# Fitting a minibinder to a PAAR domain-containing protein

An exposed strand offers backbone hydrogen bonds, while the loops beside it mix nonpolar and charged side chains. A binder must suit both to repay the cost of displacing water. This is the problem posed by our site on a PAAR domain-containing protein from Enterobacteriaceae.

Target sequence: MMRKILCAGDVPKTGGQVLPPSAATCLIGNRQAALIGGQAFCAACGQTGIIIKAGGPYRPRYPGGEGALEFDVLQCGCQPLPKLLVVTHNQAKVEDQNQGITD

Starting minibinder: MNKLILRMKKGIIDRTEKKDGKVLKLRMEFDKYQDMYNMAKADVSSFIEEKPDYDEIEVIYIDKEKGKEFYFKFKDKSKEELKKEVKEKIKKIQ

Everything said here about structures and binding comes from computational prediction, not measurement.

The 94-residue binder pairs its third strand with the target backbone at K93 and E95, and lays its first helix against loops bearing target C26, I28 and P60 to Y62. Each variant is made from the running best and compared with it. Residues belong to the binder unless marked as the target's.

## Variant 1: R15L and K32R

R15, in the second strand, hydrogen-bonds to target Y58 and the target R59 backbone; loop residue K32 grazes target Q91. The variant is predicted to bind worse. R32 rests against target Q91, but L15 has no lasting contact, so losing arginine's reach and hydrogen bonding is a plausible cause.

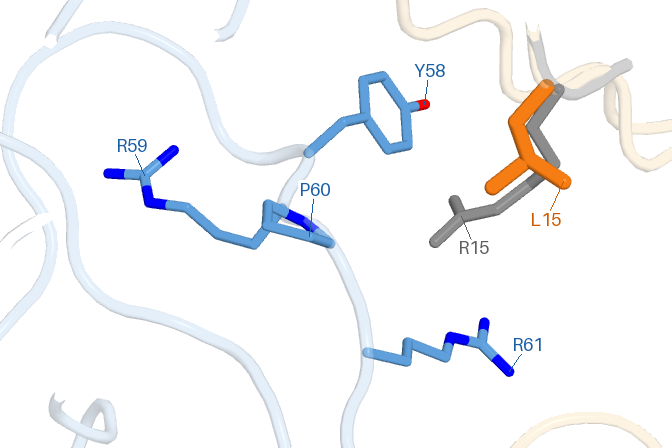
R15L near target Y58, R59 and R61, with the old side chain gray, the new one orange and target residues blue. Dashes in these pictures mark polar contacts in a single prediction; the description keeps to bonds found in a majority of the models.

## Variant 2: D35N and Y54L

D35, in the first helix, touches target I28 and hydrogen-bonds to the target G29 backbone; loop residue Y54 has no stable contact. The prediction is essentially unchanged, and the starting design stays. N35 keeps both interactions, suggesting that they need no negative charge.

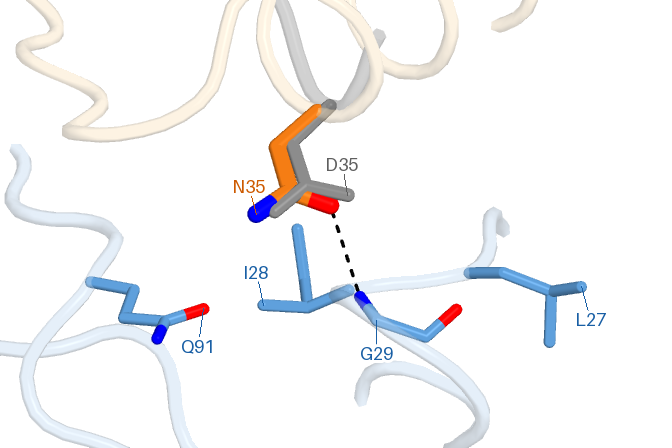
D35N beside target I28 and G29.

## Variant 3: D43S and Y71R

Helix residue D43 hydrogen-bonds to the target R61 backbone, while Y71, in the fifth strand, is off the interface. This pair comes out ahead in the prediction and becomes the running best. S43 only brushes target R61, but S46 gains a hydrogen bond to the target Y62 backbone. A smaller residue may let the helix settle, though Y71R could contribute indirectly.

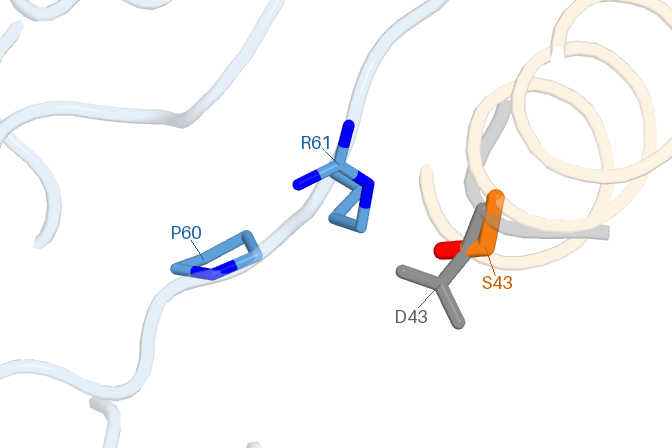
D43S beside target P60 and R61.

## Variant 4: L26I, A42S and E50D

L26, in the pairing strand, nestles against target Y58, P60 and V94. In the helix, A42 touches target C26 and E50 forms a salt bridge with target R61. By the model, binding is less likely. S42 keeps its contact, but I26 sits loosely and D50 loses the bridge. Altered branching and shorter reach may both matter.

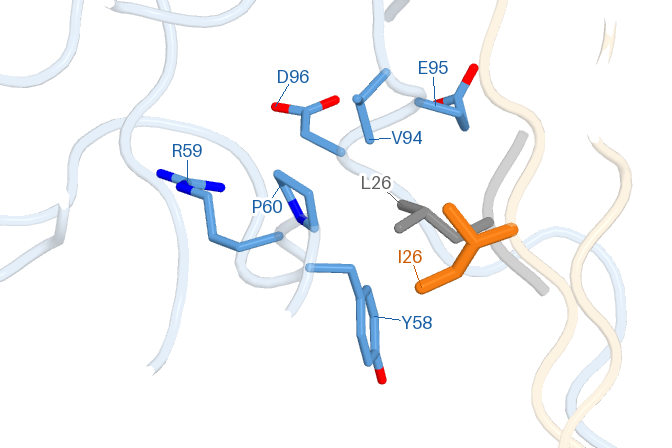
L26I among target Y58, P60 and V94.

## Variant 5: R27Y and F30A

In the pairing strand, R27 bonds backbone to backbone with target E95 and touches target Q97; F30 covers target A92. The variant is far inferior by the score. The model cannot place it reliably, so new contacts are unknown. Removing the phenyl ring may leave a cavity, but neither edit is isolated.

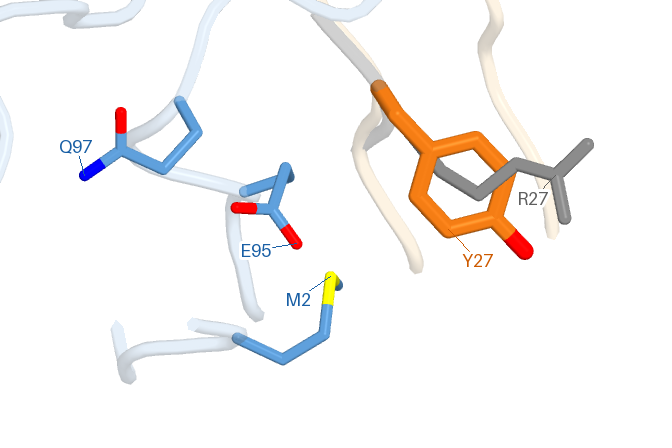
R27Y with target M2, E95 and Q97.

## Variant 6: R15N and E50D

R15 hydrogen-bonds to the target R59 backbone, and E50 pairs with target R61. The edits come out behind in the prediction. Both interactions disappear, leaving D50 skimming target Y62 and P63. The shorter side chains probably cannot span the gaps.

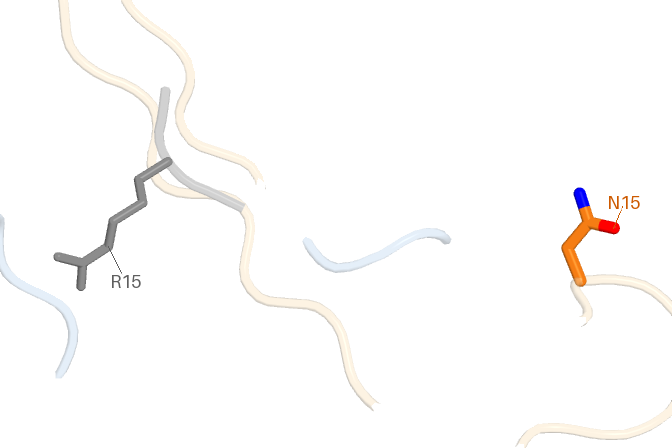
R15N with the old binder overlaid on the new pose and no target residue near enough to draw.

## Variant 7: K25E and S46Q

Strand residue K25 hydrogen-bonds through its backbone to target Q97 and N98. Helix residue S46 lies against target R61 to P63 and bonds to the target Y62 backbone. Predicted binding is worse. The bonds to target Q97 and Y62 are lost, although Q46 still touches the loop. Charge reversal or glutamine's bulk could be responsible.

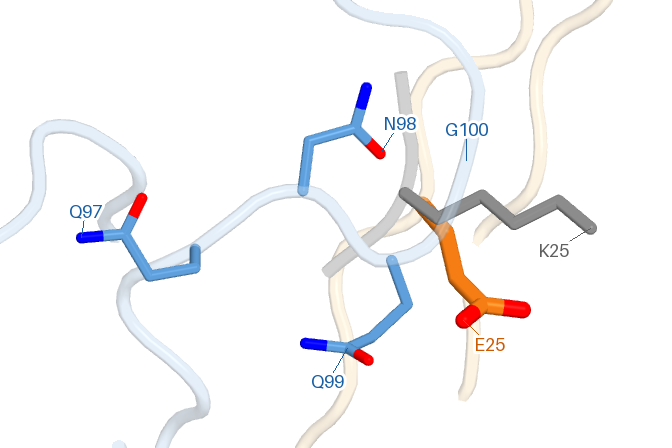
K25E alongside target Q97 to G100.

## Variant 8: L26F and F30R

L26 contacts target Y58, P60 and V94, and F30 contacts target A92. This variant falls far behind in the prediction, with no trustworthy binding arrangement. Crowding at 26 or putting a charge in a nonpolar spot at 30 might explain it.

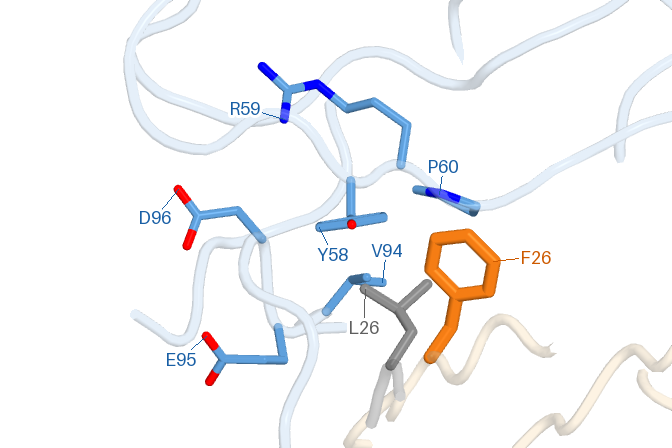
L26F with target Y58, P60 and V94.

## Variant 9: L24Y and S46D

Strand residue L24 touches target Y58 and N98, while S46 hydrogen-bonds to the target Y62 backbone. The model rates binding less likely. Y24 retains only target Y58. D46 loses the hydrogen bond and forms a salt bridge with target R61 as E50 loses its own, so the new ion pair may merely replace an old one.

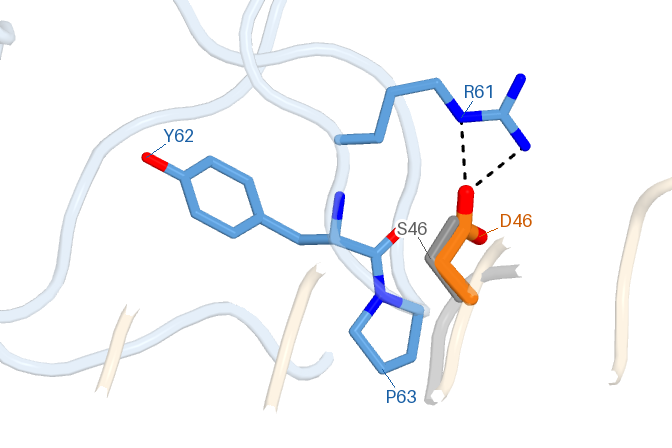
S46D against target R61, Y62 and P63.

## Variant 10: K25Q and R27H

The K25 backbone bonds to target Q97 and N98, and the R27 backbone to target E95. The result is inferior by the score. H27 keeps its backbone pairing, but Q25 trades both bonds for contact with target I101, suggesting that this end of the strand loosens.

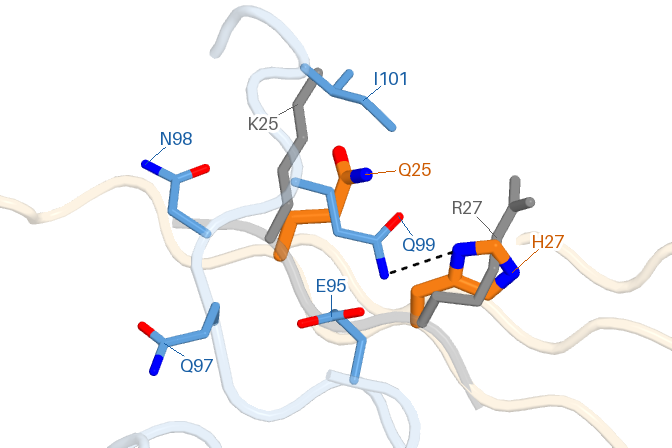
R27H and K25Q near target E95, Q97, N98 and I101.

## Variant 11: E29Q, D31I and S45W

Strand residue E29 touches target M2 and pairs with the target K93 backbone; loop residue D31 pairs with target Q91. Helix residue S45 grazes target P63. The prediction comes out level, and the edits are not kept. These contacts all persist, probably because backbone pairing needs no particular charge and position 45 is peripheral.

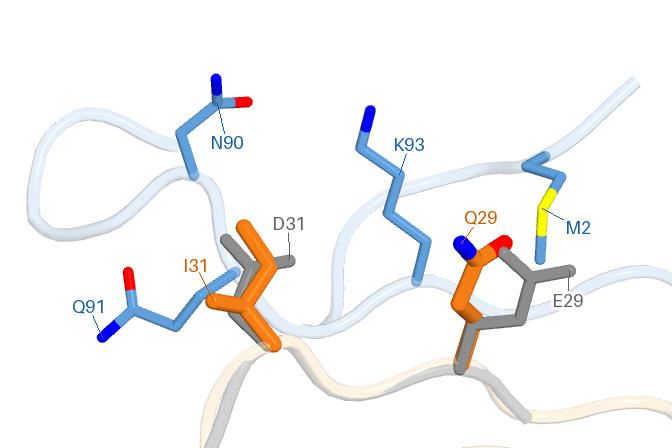
E29Q and D31I beside target M2, Q91 and K93.

## Variant 12: D35E and M39G

In the helix, D35 meets target I28 and G29, and M39 presses on target P60 and Y62. The variant is predicted to bind much worse. E35 adds a hydrogen bond to target Q91, but G39 only skims target C26. Glycine removes nonpolar surface and tends to destabilize helices, making it the likelier cause.

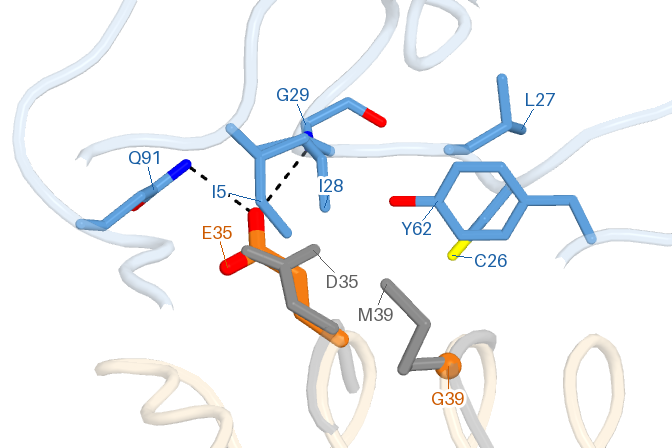
D35E and M39G among target C26, I28, Y62 and Q91.

## Variant 13: K25R and E80K

K25 bonds through its backbone to target Q97 and N98; E80, in the second helix, has no lasting target contact. The variant is superior by the score, and both edits join the running best. R25 keeps only the bond to target N98, and K80 stays off the interface. The contacts do not explain this gain.

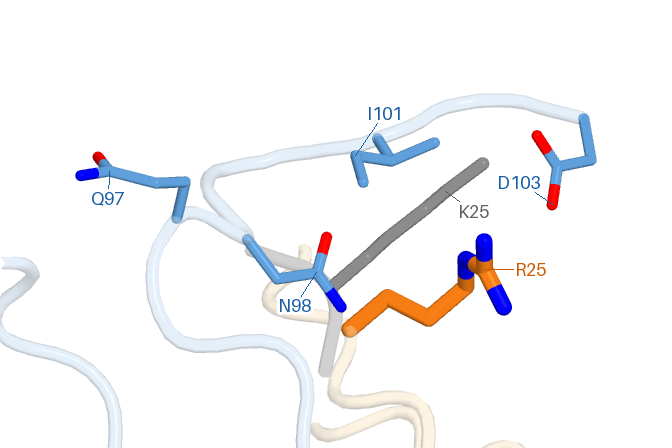
K25R near target Q97, N98, I101 and D103.

## Variant 14: E29W, M39I and S46T

E29 touches target M2, M39 meets target C26, P60 and Y62, and S46 lies along target R61 to P63. By the model, this variant is far less likely to bind. W29 keeps the old contacts, I39 exchanges target P60 for target I28, and T46 loses target P63 and the bond to target Y62. Beta-branched residues may fit this helix poorly, though tryptophan's bulk is also suspect.

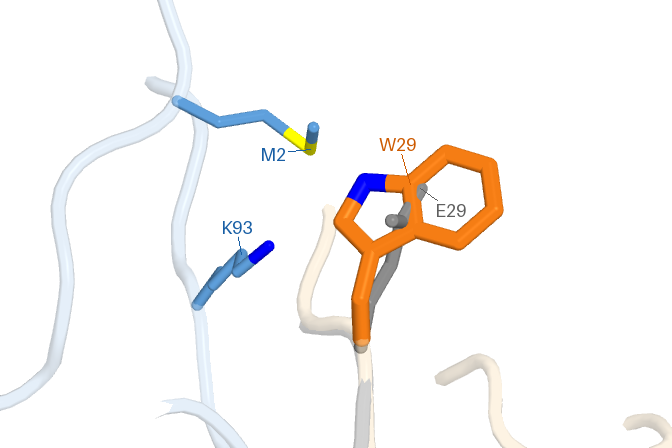
E29W beside target M2 and K93.

## Variant 15: F30V, K32Y and N38I

F30 covers target A92, K32 touches target Q91, and helix residue N38 hydrogen-bonds to the target L27 backbone. Predicted binding is much worse, and the complex is too uncertain to read. Every variant replacing F30 shares this fate, which implicates the ring, although other edits always accompany its loss.

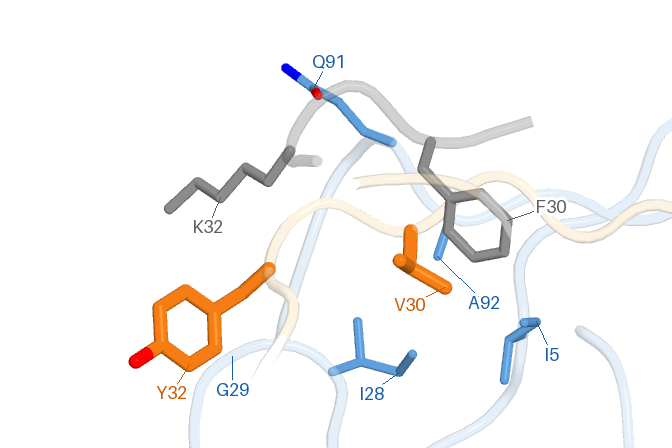
F30V and K32Y with target I5, I28, Q91 and A92.

## Variant 16: E29Y and D31E

E29 touches target M2 and pairs with target K93; D31 pairs with target Q91. The prediction puts this variant far behind. Those contacts survive, while R25 loses its bond to target N98 and S46 leaves target P63. The cause is unclear, but the parallel with E29W hints that large rings suit position 29 poorly.

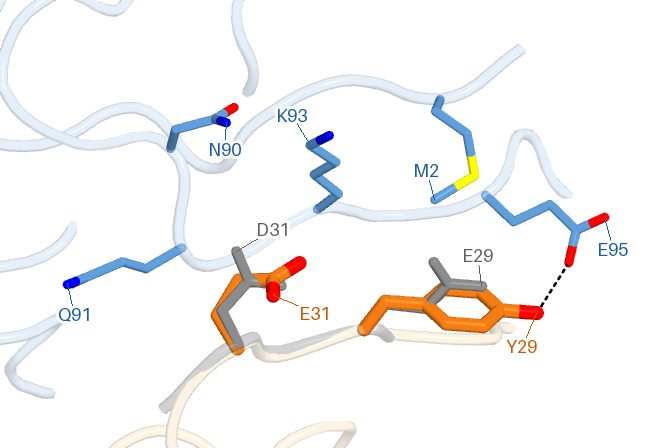
E29Y and D31E near target M2, Q91 and K93.

## Variant 17: L24E, D31E and S46A

L24 now only brushes target G100, D31 pairs with target Q91, and S46 bonds to the target Y62 backbone. The variant is predicted to bind better and becomes the running best. E24 touches target Y58 and forms a salt bridge with target R61, while E50 keeps its own. E31 preserves the pairing, and A46 still fits the loop without a hydroxyl. The added ion pair plausibly helps, though no edit is isolated.

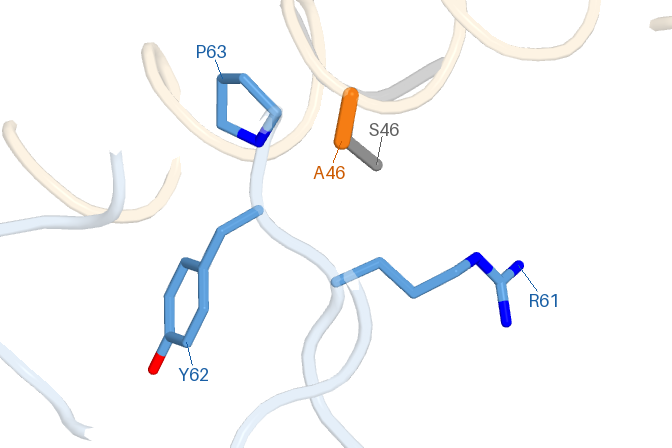
S46A against target R61, Y62 and P63.

## The final design

The overall best carries L24E, K25R, D31E, D43S, S46A, Y71R and E80K. It is predicted to bind far better than the start, with a confidently modelled interface.

Final sequence: MNKLILRMKKGIIDRTEKKDGKVERLRMEFEKYQDMYNMAKASVSAFIEEKPDYDEIEVIYIDKEKGKEFRFKFKDKSKKELKKEVKEKIKKIQ

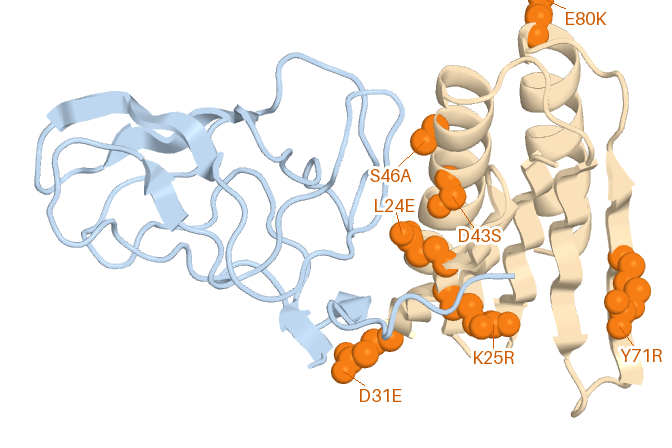
The final complex, with the target pale blue, the binder pale orange and side chains that differ from the start as orange spheres.

## What this target wants

The predictions favor backbone pairing from binder positions 27, 29 and 31 to target E95, K93 and Q91, supported by nonpolar packing from leucine at 26, phenylalanine at 30 and methionine at 39. Around target R61, they favor glutamates at 24 and 50, small neutral residues at 43 and 46, and an arginine at 15 that can reach the target R59 backbone. Position 25 fares best with a positive side chain.

Because the edits come in groups, these preferences are inferences. They argue against replacing L26, F30 or M39, shortening R15 or E50, enlarging position 46, and putting a large aromatic residue at 29.